# Editing a nanobody against a DUF6876 protein

Target, a DUF6876 domain-containing protein from Pseudomonadota (possibly one domain of it): MDSSQLKHNMAQFTGTENYYRHVLSRMKYTDGVQFFAENAGGGAYWFLDIVGTELIEIQQSQPFISIKLRAQDNKADISATDGNDSPLYKRHIEFTDCPDGVWEFYLIDGIMLLTREY

Starting nanobody: QVQLQESGGGLVQAGGSLRLSCAASGTSVLLSENGWYRQAPGKQREWVAGIELLEPPTYADFVKGRFTISRDNAKNTVFLQMNSLKPEDTAVYYCNRKHLVLKGAESPWGKGTQVTVSS

Predicted structure:
């Protein structure tokens, strides 16, 4: 599904019915994050793996983490901040089929969610 | 199962202060809209104050800067600092949490904590 279709479908998630357990970590995620993981390119579970193994460790000192995945031209940059734009994390992804765009998430109390689900 | 426990009430002279606590299990203070409510004898339960992670605290008009709601994320606890207490503040105080993200999840009401303000 292209970037516009993905953005449109993700906008309908304004809360979650279920939490899902990340297979590689203690992180949980919402219906909207599952939709992103299944439908962004050939799948974006690699992104959940990064959040669940690298960002989840920051959660003990940072109860609220804002995450951006900036995808363009088959590359991406992951950045994370606290609620005051203070940088916490940055990583470059050399190759991805994630659709172009800025994809936004929160990580709160070990749960990954879309910003619109809050 | 979600459980809420209010504490910190008691008898105090008018003009005095009390600090109420709301400890919780089975739910997260960070993923909830947290509120304090009160119910005086013969009256309906009324909202007093609220707090959530991403917005400033809110207060009912009748507390007029006398009460302050706060939270301790590590203890999963919400507080209500009550200053300049008046006899009309006499009530049972309850906390409650409304889940912001997980649809259909509700917290039961606890037993509350009695606040009695003598003149």
């Amino acid at each position: 599904m292209d970037s516009s279709q993905l953005k449109h479908n993700m906008a309908q998630f304004t809360g979650t019915e279920n939490y899902y357990r990340h297979v590689l970590s203690r992180m949980k995620y919402t219906d909207g994050v599952q939709f992103f993981a299944e439908n962004a390119g050939g799948g974006a579970y690699w992104f959940l793996d990064i959040v669940g193994t690298e960002l989840i460790e920051i959660q003990q000192s940072q109860p609220f983490i804002s995450i951006k995945l900036r995808a363009q031209d088959n590359k991406a940059d992951i950045s994370a901040t606290d609620g005051n734009d203070s940088p916490l994390y940055k990583r470059h992804i050399e190759f991805t089929d994630c659709p172009d765009g800025v994809w936004e998430f929160y990580l709160i109390d070990g749960i990954m969610l879309l910003t619109r689900e809050y | 199962q979600v459980q809420l426990q209010e504490s910190g009430g008691g008898l105090v002279q008018a003009g005095g202060s009390l600090r109420l606590s709301c400890a919780a299990s089975g739910t997260s203070v960070l993923l909830s809209e947290n509120g304090w409510y009160r119910q005086a004898p013969g009256k309906q339960r009324e909202w007093v104050a609220g707090i959530e992670l991403l917005e400033p605290p809110t207060y009912a008009d009748f507390v007029k800067g006398r009460f302050t709601i706060s939270r301790d994320n590590a203890k999963n606890t919400v507080f209500l600092q009550m200053n300049s207490l008046k006899p009309e503040d006499t009530a049972v105080y309850y906390c409650n949490r409304k889940h912001l993200v997980l649809k259909g999840a509700e917290s039961p009401w606890g037993k509350g904590t009695q606040v009695t303000v003598s003149s």

Residues are numbered sequentially along each chain, not by an antibody scheme. The target site is mostly loops, including G15 to Y19, P63, F64, G83, D109 and Y118, together with I108, I111 and L113 in strands and E117 in a helix. The nanobody's CDR1 starts out near P63 and I108, its CDR2 against F64, and its CDR3 between T16 and Y118.

All structures, and all verdicts on whether binding rises, falls or holds, come from computation rather than experiment. Each mutant is built on and compared with the best design so far, called the template.

## Mutant 1

What follows from S to N at position 28 in CDR1 and L to Y at position 53 in CDR2?

Predicted binding is improved, and this mutant becomes the template. Binder N28 rests against target D109, to which serine made a hydrogen bond. Y53 keeps the contact with target F64 but gives up I108. Elsewhere, binder N73 reaches target P63 and L31 leaves target I111. An aromatic ring may suit F64, but neither edit is tested alone.

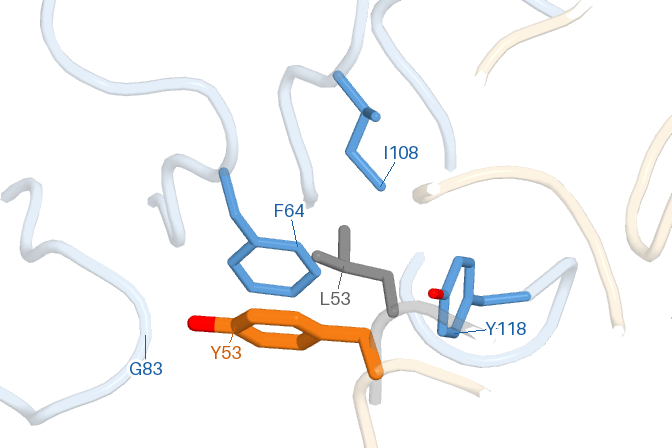
L to Y at position 53 near target F64, G83, I108 and Y118, with the old side chain gray, the new one orange and target residues blue. The close-ups each come from a single predicted structure, whose polar contacts are dashed; the text counts only contacts that most of the models share.

## Mutant 2

How do L to M at position 30 in CDR1 and K to Q at position 103 in CDR3 fare?

The mutant ranks far worse, with no reliable placement on the target. In the template, L30 lies against target P63, F64 and I108, while K103 runs along G15 to E17 and forms a salt bridge with E17. Neutral glutamine cannot form that bridge, although methionine may share the blame.

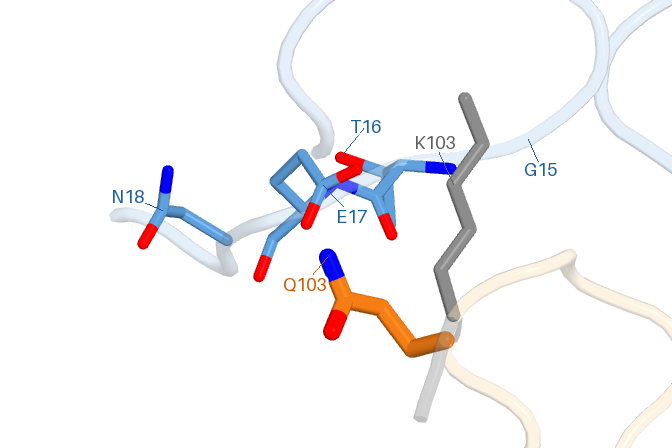
K to Q at position 103, laid onto the template's pose, beside target G15 to N18.

## Mutant 3

What happens with L to F at both positions 100 and 102 in CDR3?

The predicted effect is strongly negative. Binder L100 normally touches target Y118, and L102 touches Y19. Phenylalanines might seem natural partners for tyrosines, yet no dependable complex emerges. One or both rigid rings may fit less well than leucine.

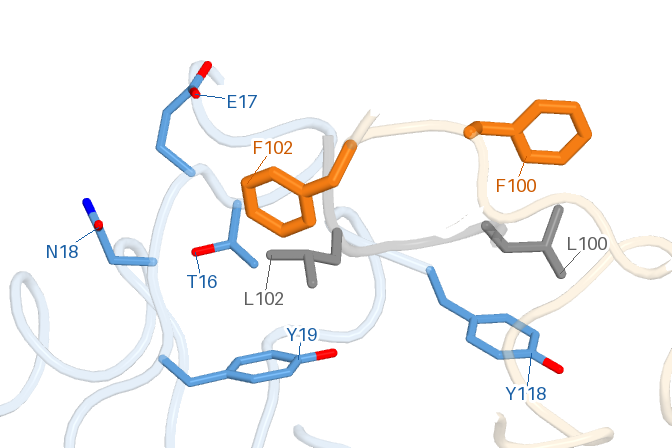
L to F at positions 100 and 102, overlaid on the template's pose, near target T16 to Y19 and Y118.

## Mutant 4

What does E to R at position 52 in CDR2 do?

It is predicted to be beneficial and enters the template. Neither side chain touches the target steadily here, so contacts do not explain the gain. A positive charge may be more welcome near a site containing the acidic E17, D109 and E117.

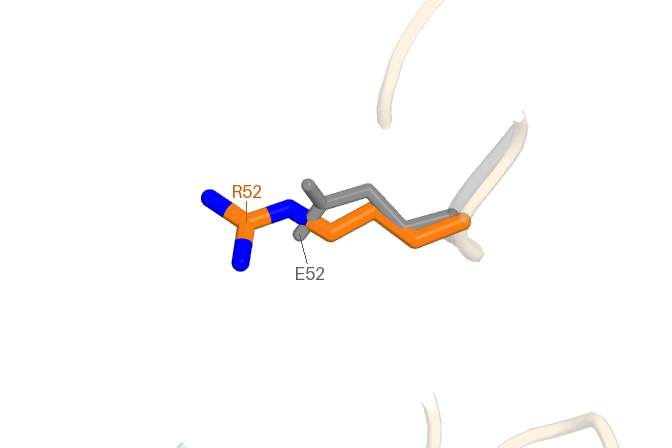
E to R at position 52, with no target residue close enough to draw.

## Mutant 5

How does V to L at position 29 in CDR1 rank?

It ranks far worse, and its position on the target becomes uncertain. Binder V29 has no lasting target contact to lose, so the contacts leave this drop unexplained.

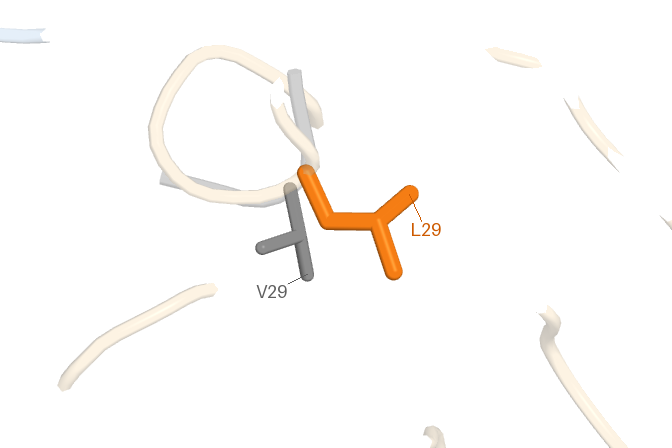
V to L at position 29, with no target residue within drawing range.

## Mutant 6

What do L to F at position 100 and L to F at position 102 do on the current template, which carries R52?

Predicted binding is again sharply reduced, with no trustworthy pose. Arginine at 52 does not compensate for replacing the leucines that meet target Y118 and Y19.

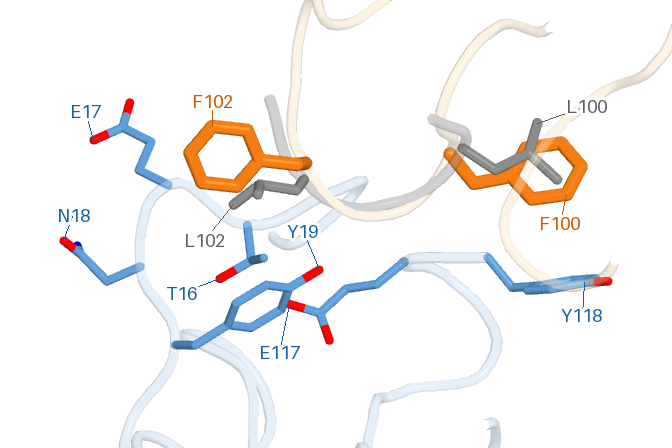
L to F at positions 100 and 102, near target T16 to Y19, E117 and Y118.

## Mutant 7

What is the effect of N to D at position 28 in CDR1?

The edit is computed to be highly unfavorable. Asparagine sits against target D109, whereas aspartate only grazes it, and binder Y53 loses a contact with target G83. Since the two side chains have nearly the same shape, repulsion between negative charges is the likely cause.

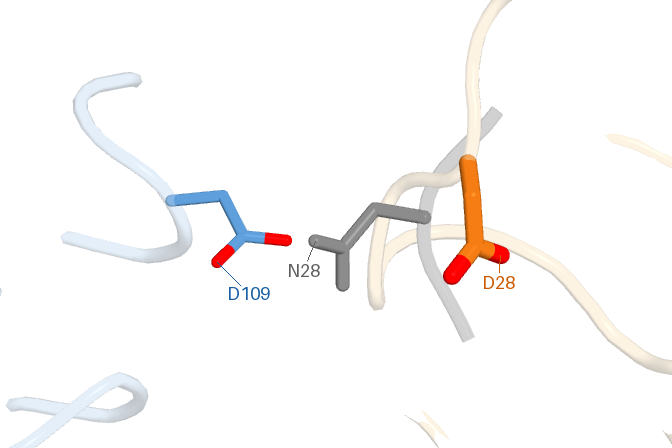
N to D at position 28, beside target D109.

## Mutant 8

Where does H to R at position 99 in CDR3 leave the design?

It ranks worse. Histidine hydrogen-bonds to target Y19, while the longer arginine finds no steady partner. Binder R52 gains a hydrogen bond to the backbone of target Y118, and L102 reaches target T16, without a net benefit. The lost bond may contribute, or arginine may simply fit poorly.

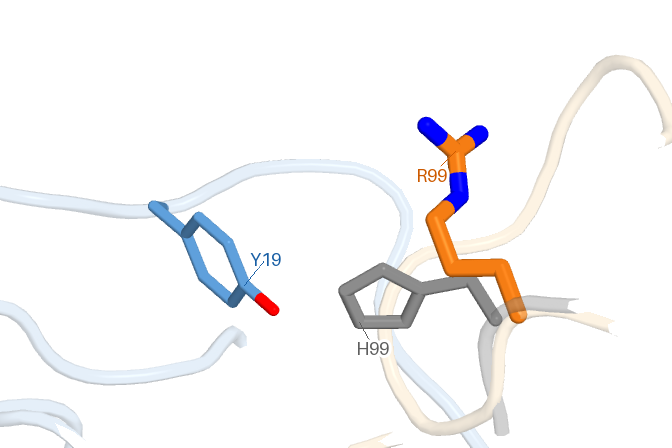
H to R at position 99, beside target Y19.

## Mutant 9

What comes of V to M at position 101 in CDR3?

The edit is predicted to be severely deleterious, leaving no convincing complex. Binder V101 nestles against target L113, E117 and Y118 while its backbone hydrogen-bonds to that of T16. Long, flexible methionine probably cannot occupy this space while keeping the backbones aligned.

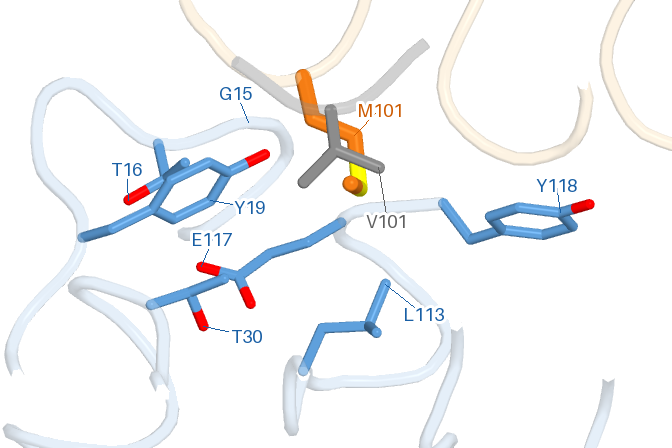
V to M at position 101, among target T16, Y19, L113, E117 and Y118.

## Mutant 10

How do Y to R at position 53 and L to T at position 54 in CDR2 combine with L to F at position 102 in CDR3?

Predicted binding is reduced. Binder R53 leaves target F64 and G83 to lie against Y118 and hydrogen-bond to its backbone, and T54 also lets go of F64. F102 shifts from target Y19 to T16, E17 and N18, while L100 loses Y118. Uncovering the hydrophobic F64 is a plausible cost, though the edits cannot be separated.

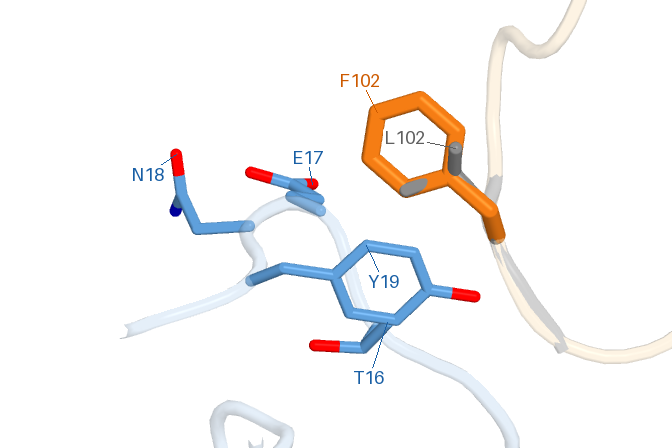
L to F at position 102, beside target T16 to Y19.

## Mutant 11

What results from G to S at position 104 and E to P at position 106 in CDR3?

The predicted effect is positive, and both edits join the template. Binder S104 just brushes target E17, position 106 stays out of contact, and Y53 loses target G83. These contacts hardly explain the gain. Replacing glycine and adding proline may stiffen the loop, and removing an acid may also help.

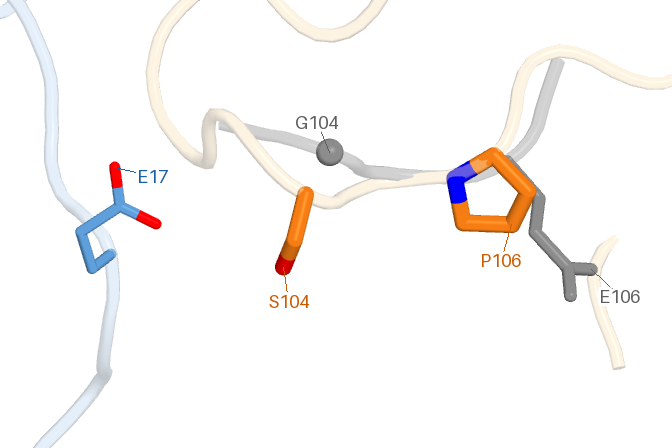
G to S at position 104 and E to P at position 106, with target E17.

## Mutant 12

What about N to T at position 34 in CDR1 with E to A at position 55 in CDR2?

Predicted binding is essentially unchanged, so the template stays. Neither position holds a steady target contact before or after. Evidently, removing an acid from the binder does not guarantee a gain.

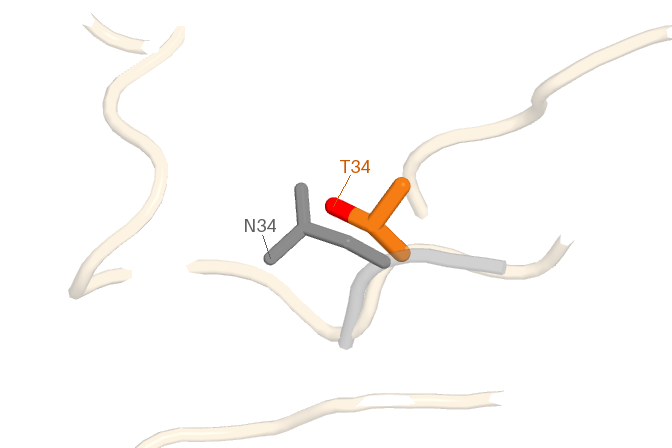
N to T at position 34, with no target residue near enough to show.

## Mutant 13

How does the design respond to L to F at position 30 in CDR1 and L to V at position 100 in CDR3?

It ranks far worse. Binder F30 keeps target P63 and the backbone hydrogen bond to Y118 but loses I108. V100 still touches target Y118, R52 gains a bond to that residue's backbone, and V101 loses target E117. The ring may fit badly at 30, or valine may be too short at 100.

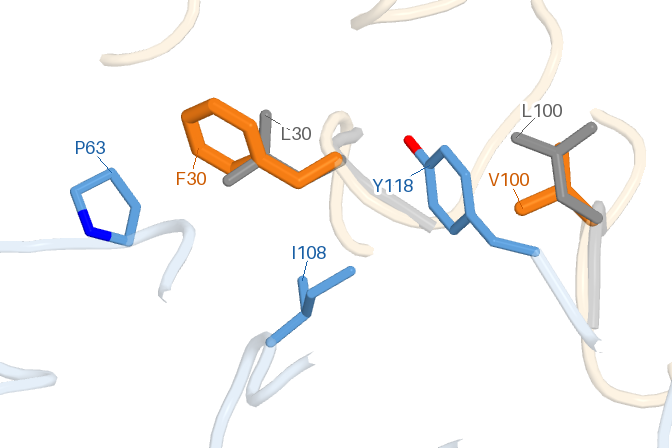
L to F at position 30 and L to V at position 100, with target P63, I108 and Y118.

## Mutant 14

What is the outcome of V to L at position 29, L to I at position 30 and N to T at position 34, all in CDR1?

The combination is computed to be favorable and becomes the template. Binder I30 preserves leucine's contacts with target P63, I108 and Y118, while positions 29 and 34 remain out of contact. R52 gains the hydrogen bond to the backbone of target Y118. H99 loses its bond to target Y19, which is therefore dispensable here, and V101 loses target E117.

No single edit can take the credit. L29 was very costly alone in mutant 5, so its effect appears to depend on the surrounding sequence.

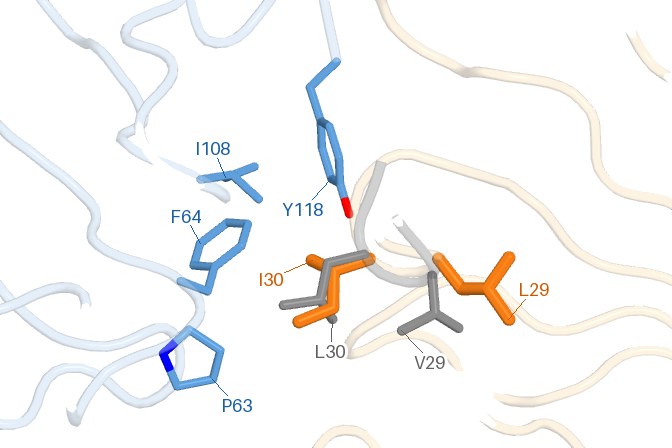
V to L at position 29 and L to I at position 30, with target P63, F64, I108 and Y118.

## Mutant 15

What do R to S at position 52 in CDR2 and K to M at position 103 in CDR3 bring?

Predicted binding is greatly reduced, and no pose is credible. Serine is probably too short to repeat arginine's bond to target Y118, and methionine has lysine's reach without the charge to pair with target E17. Either loss could matter.

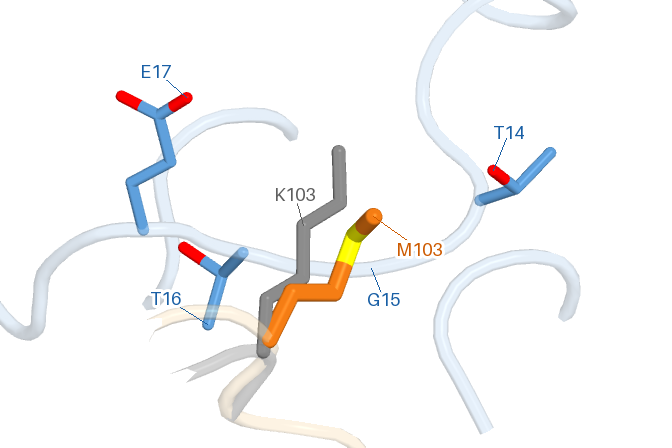
K to M at position 103, alongside target T14 to E17.

## Mutant 16

How do R to M at position 52 in CDR2 and V to I at position 101 in CDR3 rank?

They rank far worse. Binder M52 loses the bond to target Y118. I101 keeps valine's contacts and adds target Y19 and E117. Binder L54 trades target G83 for Y106 and Y118, and H99 regains its bond to target Y19. More contacts need not mean a better design: the lost arginine or crowding at 101 may outweigh them.

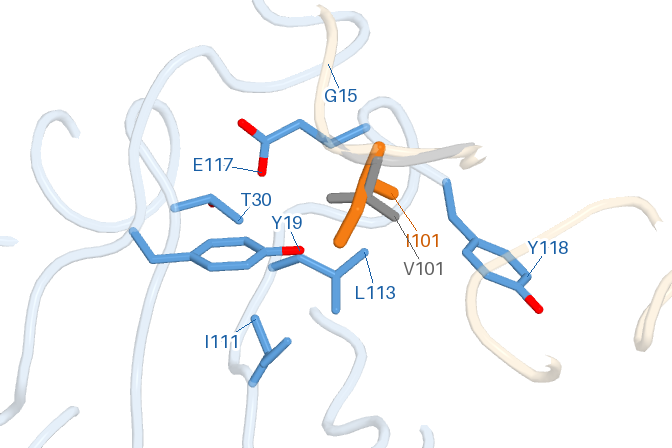
V to I at position 101, among target Y19, L113, E117 and Y118.

## Mutant 17

What does V to N at position 101 in CDR3 do?

The predicted effect is strongly negative, with no reliable docking. Asparagine is close to valine in size, but it would put a polar amide against target L113 and Y118. With mutant 9, this suggests that both shape and hydrophobicity matter here.

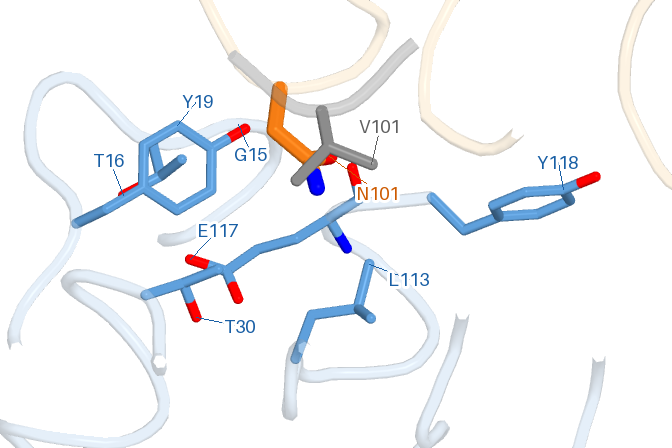
V to N at position 101, among target T16, Y19, L113, E117 and Y118.

## Mutant 18

What follows from R to M at position 52 and L to H at position 54 in CDR2, plus L to D at position 102 in CDR3?

The set is predicted to be highly deleterious, and the complex is no longer well defined. It removes the arginine bonded to target Y118 and puts polar groups in place of the leucines meeting target F64, G83, T16 and Y19. Binder D102 would also bring an acid near target E17. Any of these could contribute.

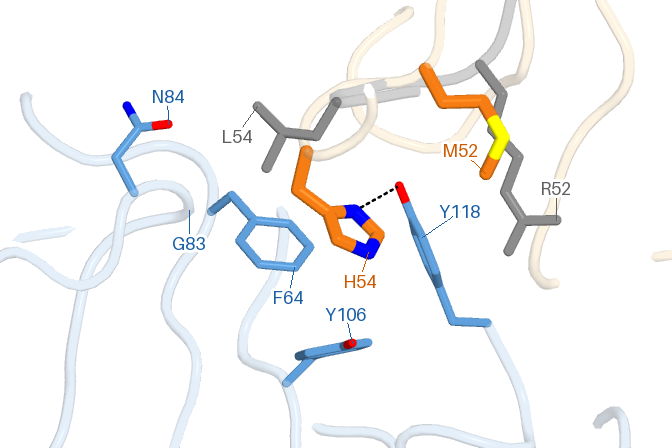
R to M at position 52 and L to H at position 54, near target F64, G83, N84, Y106 and Y118.

## What the target wants

The best design is mutant 14, which ranks far better than the start and has a confidently predicted interface. It carries the new residues N28, L29, I30, T34, R52, Y53, S104 and P106.

Its sequence: QVQLQESGGGLVQAGGSLRLSCAASGTNLILSETGWYRQAPGKQREWVAGIRYLEPPTYADFVKGRFTISRDNAKNTVFLQMNSLKPEDTAVYYCNRKHLVLKSAPSPWGKGTQVTVSS

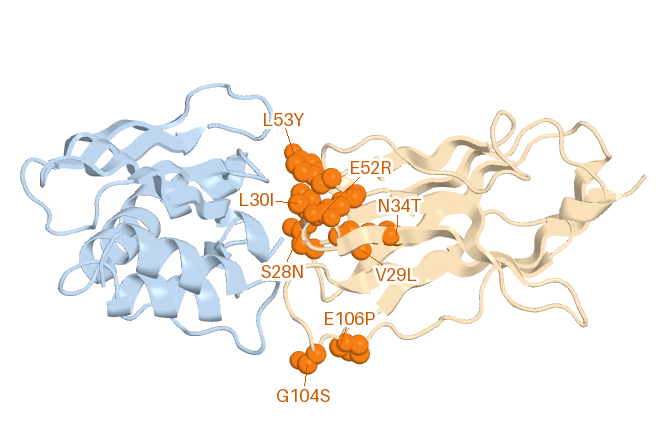
The whole complex, with the target pale blue, the binder pale orange and side chains that differ from the start as orange spheres.

In CDR3, the predictions favor a compact, hydrophobic V101 against target L113 and Y118, flanked by L100 on Y118 and L102 on T16 and Y19. The backbones of binder V101 and K103 hydrogen-bond to target T16, and the lysine's charge pairs with E17. Both mutants lacking that lysine rank far worse, though each carries another edit.

In CDR1, they favor a neutral residue at 28 beside target D109, and branched aliphatic side chains at 30 and 31 over the patch formed by target P63 and I108. In CDR2, they favor R52, which reaches the backbone of target Y118, with Y53 and L54 covering F64.

The predictions argue against an acid at 28, arginine at 99, and methionine or asparagine at 101. On the weaker evidence of combined edits, they also disfavor phenylalanine at 30, paired phenylalanines at 100 and 102, polar replacements for L54, and loss of the positive charge at 52 or 103.